# Engineering a nanobody against an AsnC family regulator

The target was an AsnC family transcriptional regulator from Alphaproteobacteria.

Target sequence: MRCVFVQVRCQPGKTYEVADAIYDREVVSELYSTSGDYDLLAKVYVPDDADVGHFLTQALFDIPGISRTLTTMTFKAF

Starting nanobody, numbered sequentially rather than by an antibody scheme: QVQLVESGGGLVQAGGSLRLSCAASGFTGTIIGDAWYRQAPGKEREWVAAIYREGDSKRYADSVKGRFTISRDNAKNTVYLQMNSLKPEDTAVYYCNVVVRENPFVFEFYWGQGTQVTVSA

All structures and binding changes described here were computed, and none was measured in the laboratory.

## Binder loops at the target's helix and strand

The first mutant carried arginine in place of Tyr52, alanine in place of Phe105 and serine in place of Glu108. Tyr52 had hydrogen-bonded to target His54, Phe105 had rested on target Met73, and Glu108 had formed salt bridges with target Arg9 and Arg68. For this variant, the predicted strength of binding shrank. No reliable binding arrangement emerged, so the loss of these contacts was only a possible cause.

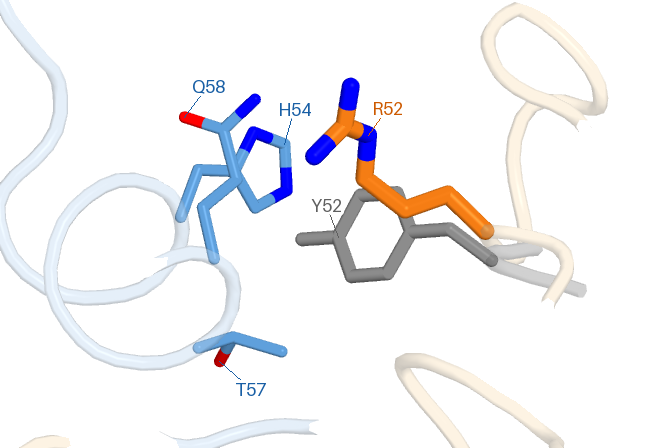
Arginine (orange) in place of Tyr52 (gray), with target His54, Thr57 and Gln58 in blue. The close-ups each come from a single predicted structure, whose polar contacts are dashed; the text follows the consensus of the predictions, so the two can differ.

The second mutant had glutamine in place of Tyr52, phenylalanine in place of Asn97 and histidine in place of Val99. Tyr52 had lain against target His54 and Thr57, and Val99 against target Phe61, which Asn97 only grazed. The prediction was that binding would probably be compromised. The nanobody could not be placed with confidence, although polar histidine may have been a poor partner for the target's phenyl ring.

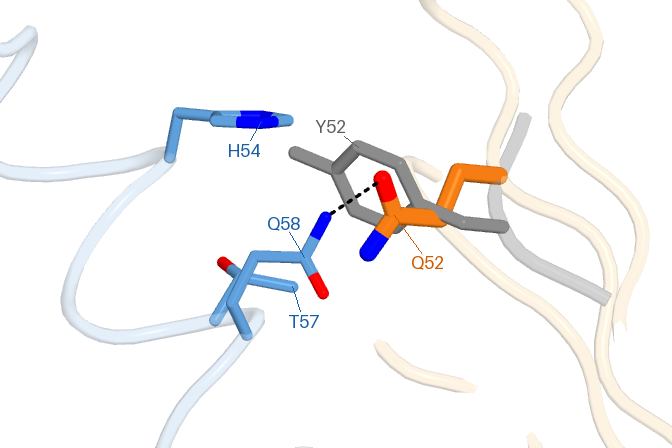
Glutamine in place of Tyr52, beside target His54, Thr57 and Gln58.

Next came tyrosine in place of both Glu102, which had paired with target Arg68, and Phe105, which had touched target Met73. This mutant was predicted to come out behind the running best. Its geometry was uncertain, leaving the lost salt bridge as a tentative explanation.

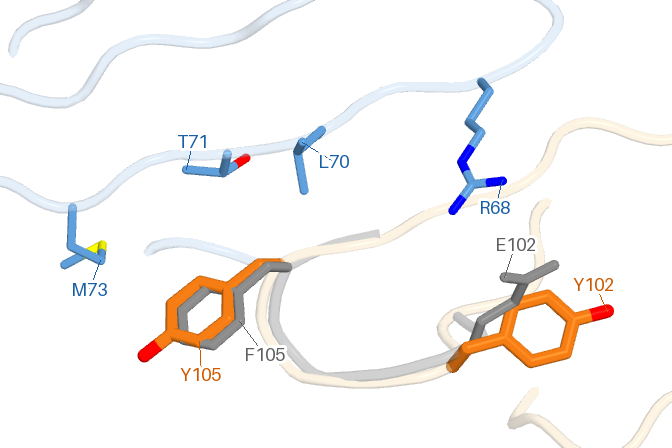
Tyrosines in place of Glu102 and Phe105, near target Arg68, Leu70, Thr71 and Met73.

The fourth mutant combined asparagine in place of Ile32, tyrosine in place of Arg59 and tryptophan in place of Val99. Ile32 had contacted target Thr57, Arg59 had brushed target Gln58 and Asp62, and Val99 had met target Phe61. With these mutations, the nanobody was expected to bind less tightly. New contacts could not be assigned, but tryptophan may have been too bulky for a valine's space.

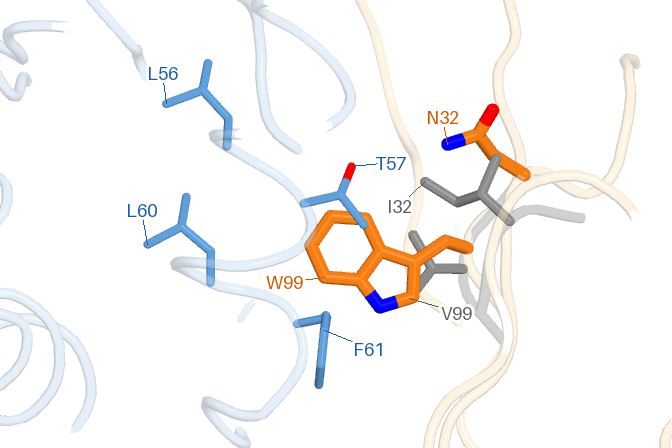
Tryptophan in place of Val99 and asparagine in place of Ile32, with target Leu56, Thr57, Leu60 and Phe61.

The fifth had isoleucine in place of both Glu54 and Val106, and leucine in place of Glu108. Glu54 had touched target His54, while the other two had met target Arg68, Glu108 through a salt bridge. Predicted binding weakened, and the starting design remained the running best. There was no dependable structure to inspect, though leucine could not have supplied the charge that suited the target's arginines.

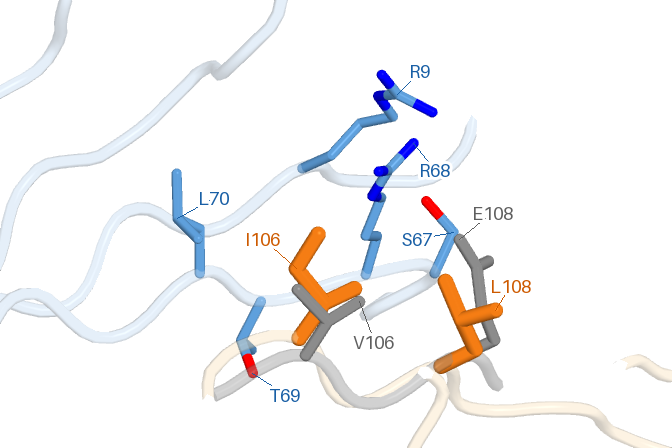
Isoleucine in place of Val106 and leucine in place of Glu108, with target Arg9 and Ser67 to Leu70.

The sixth carried glutamate in place of Ser57, isoleucine in place of Val99 and aspartate in place of Glu108. Ser57 had scarcely reached target Gln58, Val99 had sat against target Phe61, and Glu108 had bridged target Arg9 and Arg68. Binding was predicted to improve, and this mutant became the running best. Glu57 hydrogen-bonded to target Gln58, Ile99 offered target Phe61 a larger aliphatic surface, and Asp108 kept only the bridge to target Arg68, which binder Glu102 no longer shared. The new bond or fuller packing may have outweighed the lost charge pairs.

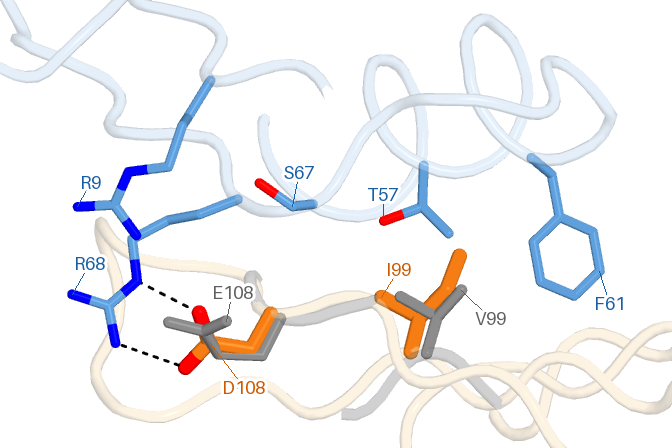
Aspartate in place of Glu108 and isoleucine in place of Val99, with target Arg9, Phe61 and Arg68.

To that design were added alanine in place of Ile32 and tyrosine in place of Phe107, whose side chains had touched target Thr57 and Gly53, respectively. The mutant came out ahead of the running best in the prediction, and both mutations were kept. Ala32 made no lasting contact, and Tyr107 left target Gly53 while preserving a backbone hydrogen bond to target Thr69. Packing shifted elsewhere, with binder Arg45 reaching target Pro64, but the contacts did not clearly explain the gain.

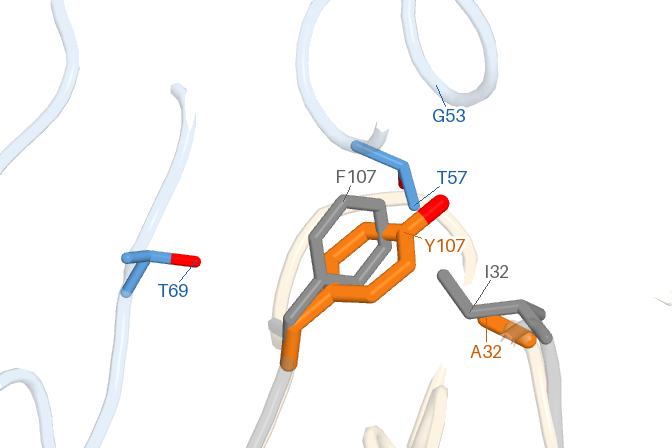
Tyrosine in place of Phe107 and alanine in place of Ile32, with target Gly53, Thr57 and Thr69.

The eighth mutant had serine in place of Gly33, which had no stable contact, and leucine in place of Val106, which by now only skimmed target Arg68, Thr69 and Leu70. It was expected to bind more tightly and was carried forward. Leu106 settled against target Arg68 and Leu70, whereas Ser33 merely grazed target Thr57. Leucine's longer reach was a plausible reason, although the two mutations were not separated.

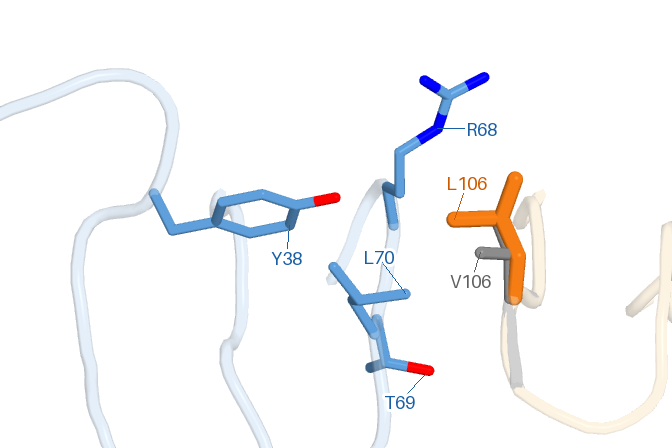
Leucine in place of Val106, with target Tyr38, Arg68, Thr69 and Leu70.

## CDR2 and its neighbours around target His54

The ninth mutant placed arginine in place of Glu54 and aspartate in place of Gly55. Neither old residue held a steady contact in the running best. The computed strength of binding grew, and the pair was retained. Arg54 lay along target Asp51 and His54, and Asp55 hydrogen-bonded to that histidine. An idle stretch of loop had thus joined the interface, and a positive side chain probably suited the target's aspartate better than a negative one.

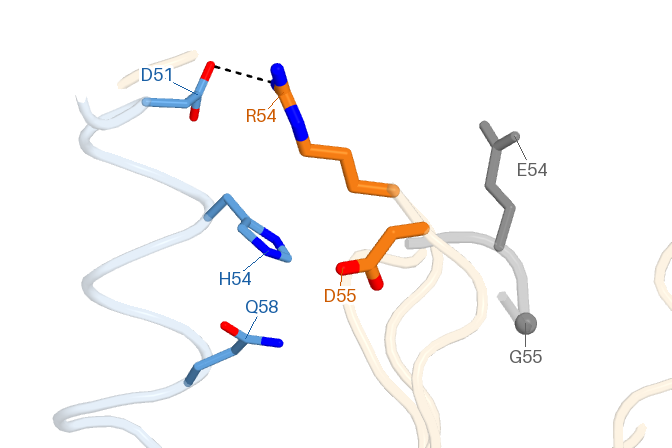
Arginine in place of Glu54 and aspartate in place of Gly55, with the earlier binder overlaid on the new pose beside target Asp51, His54 and Gln58.

The tenth had isoleucine in place of Arg54 and histidine in place of Phe109. Arg54 had touched target Asp51 and His54, and Phe109 had nestled among target Phe61 and Ile66 to Thr69. Binding would probably be impaired, according to the prediction, so neither mutation was kept. Ile54 reached only target His54, while His109 hydrogen-bonded to the backbone of target Phe61 but lost target Thr69. The new bond may not have repaid the cost of enclosing a polar ring, or of removing the arginine.

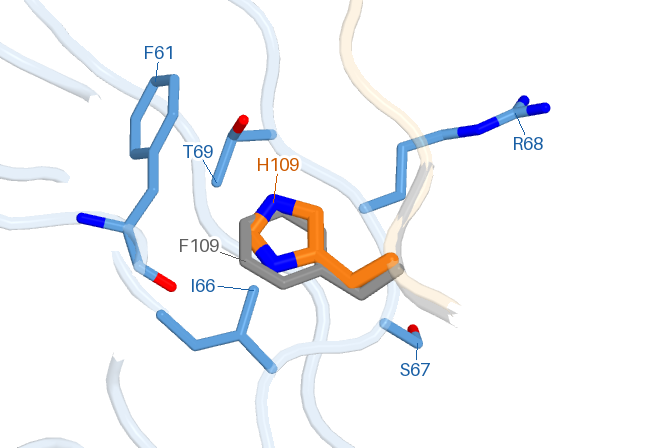
Histidine in place of Phe109, among target Phe61 and Ile66 to Thr69.

The next mutant carried tyrosine in place of Ala32, which had lightly touched target Thr57, and glutamine in place of Glu57, which had hydrogen-bonded to target Gln58. It was predicted to fall far behind the running best. Tyr32 packed against target Thr57 and hydrogen-bonded to it, but Gln57 held no contact and binder Arg59 stopped packing against target Gln58. Loosening that hold, or crowding by the large ring, could have been responsible.

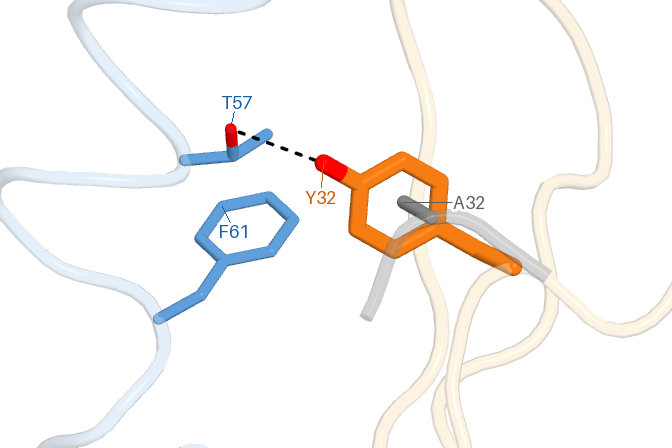
Tyrosine in place of Ala32, with target Thr57 and Phe61.

## CDR3 along the target's strand

The twelfth mutant had isoleucine in place of Arg54, the partner of target Asp51 and His54, and glutamate in place of Leu106, which had covered target Arg68 and Leu70. It was expected to bind less tightly and was set aside. Glu106 formed a salt bridge with target Arg68 and still touched Leu70, but Ile54 again missed target Asp51. That loss, shared with the tenth mutant, suggested that the arginine mattered, without clearing the glutamate of blame.

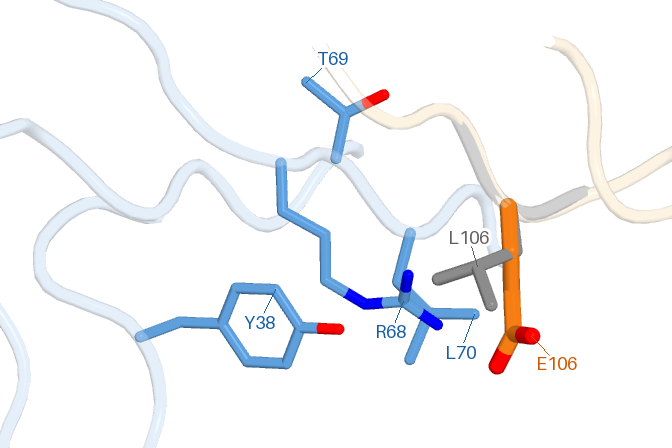
Glutamate in place of Leu106, with target Tyr38, Arg68, Thr69 and Leu70.

The thirteenth combined glycine in place of both Asp55 and Phe105 with histidine in place of Phe109. Asp55 had bonded to target His54, Phe105 had lain on target Thr71 and Met73, and Phe109 had occupied the patch around target Phe61. Predicted binding strength shrank sharply, leaving the running best unchanged. Gly55 lost its contact, Gly105 kept only a backbone bond to target Thr71, and His109 hydrogen-bonded to target Thr69. The missing aspartate and the polar ring were both plausible causes.

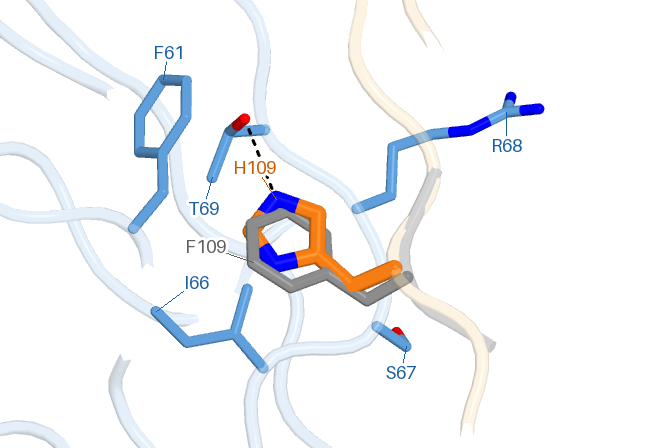
Histidine in place of Phe109, with target Phe61, Ile66, Ser67, Arg68 and Thr69.

Then came tyrosine in place of Phe105 and isoleucine in place of Leu106. The former had touched target Thr71 and Met73, and the latter target Arg68 and Leu70. Modelled binding was essentially untouched, and the running best stood. Tyr105 kept the backbone bond and the contact with target Met73, and Ile106 kept leucine's partners, so these similar side chains seemed to do much the same work.

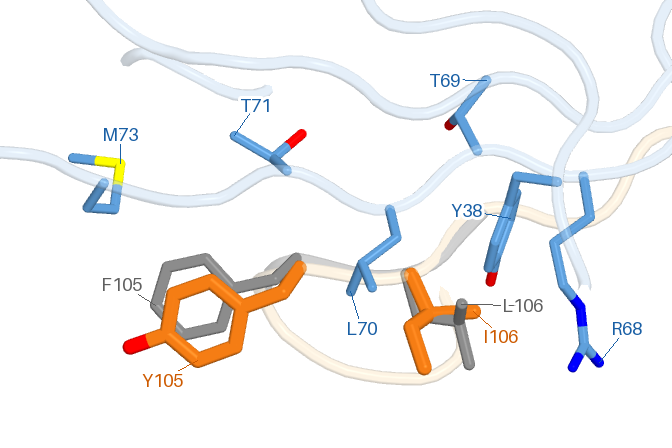
Tyrosine in place of Phe105 and isoleucine in place of Leu106, with target Arg68, Leu70, Thr71 and Met73.

The fifteenth mutant had isoleucine in place of Val100, glutamate in place of Arg101 and glycine in place of Phe105. Of the old residues, only Phe105 had steadily touched the target, at Thr71 and Met73. The prediction put this mutant ahead of the running best, which it replaced. Ile100 and Glu101 made no stable contacts, Gly105 kept the backbone bond to target Thr71, and binder Tyr52 gained packing against target His54. The ring at 105 was apparently dispensable, which cast suspicion on the other mutations in the thirteenth mutant. Contacts at the mutated positions did not explain the gain, which may have come from loop shape or charge.

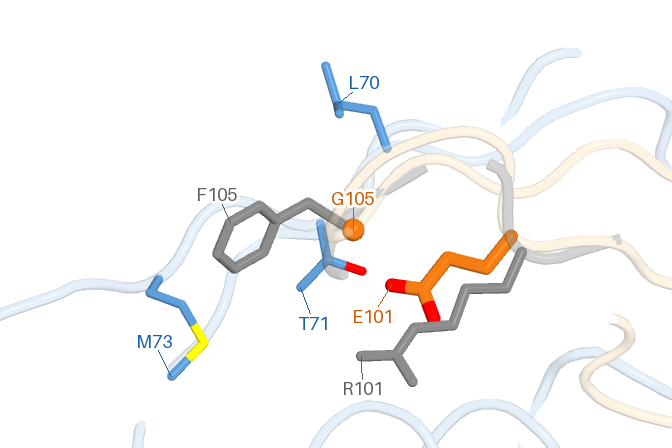
Glycine in place of Phe105 and glutamate in place of Arg101, with target Leu70, Thr71 and Met73.

## The polar contacts with target Asp51 and Gln58

The sixteenth mutant carried asparagine in place of Arg54, glutamine in place of Asp55 and proline in place of Arg59. Arg54 had by now formed a salt bridge with target Asp51, while Asp55 and Arg59 had hydrogen-bonded to target His54 and Gln58, respectively. With these mutations, the nanobody was expected to bind less tightly, and they were dropped. Gln55 preserved its bond, but Asn54 and Pro59 held no contacts. Losing the arginines' reach probably contributed, and proline may also have strained the backbone.

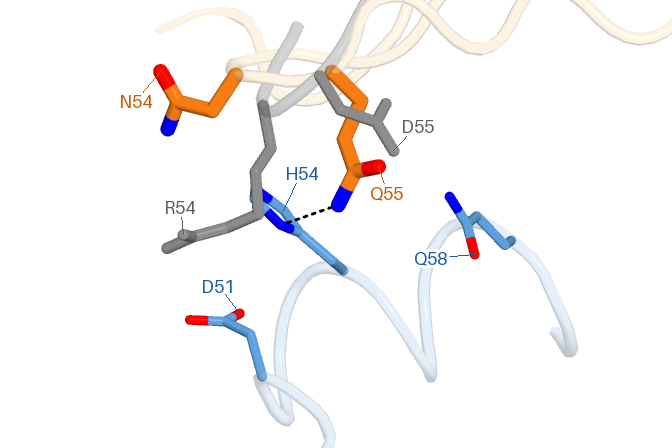
Asparagine in place of Arg54 and glutamine in place of Asp55, with target Asp51, His54 and Gln58.

## The interface as a whole

The best design overall was the fifteenth mutant, which had a confidently modelled interface and was predicted to bind far better than the starting nanobody.

Final sequence: QVQLVESGGGLVQAGGSLRLSCAASGFTGTIASDAWYRQAPGKEREWVAAIYRRDDEKRYADSVKGRFTISRDNAKNTVYLQMNSLKPEDTAVYYCNVIIEENPGLYDFYWGQGTQVTVSA

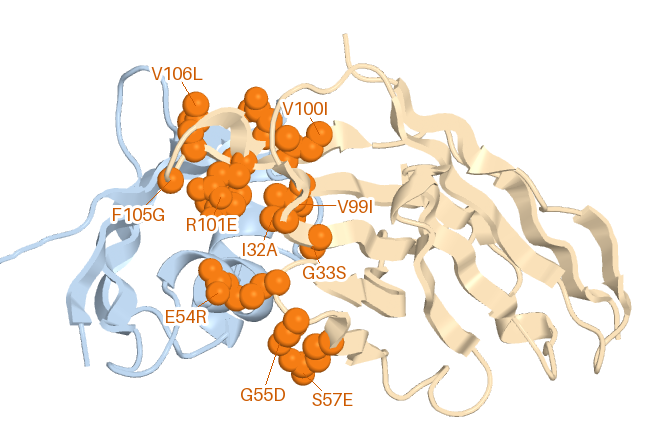
The final complex, with the target in pale blue, the binder in pale orange and side chains that differ from the start as orange spheres.

The predictions favored a CDR3 that paired with the target's strand, using the backbone of binder positions 105, 107 and 109 to bond with target Thr71, Thr69 and Ser67. Position 105 needed no side chain for this. The preferred designs had leucine or isoleucine at 106 against target Arg68 and Leu70, an acid at 108 for target Arg68, and isoleucine at 99 with aromatic rings at 107 and 109 around target Phe61. Framework Tyr37 and Trp111, never varied, covered target Pro64.

Around the target's helix, the predictions favored a polar CDR2: tyrosine at 52, arginine at 54 for target Asp51, a hydrogen-bonding residue at 55 for target His54, and glutamate at 57 with arginine at 59 for target Gln58. They disfavored mutants with histidine at 109, a ring at 32 or 99, an uncharged residue at 108, or the CDR2 arginines removed, sometimes despite a new hydrogen bond or salt bridge. Because every mutant changed several residues, each of these preferences remained an inference from combinations.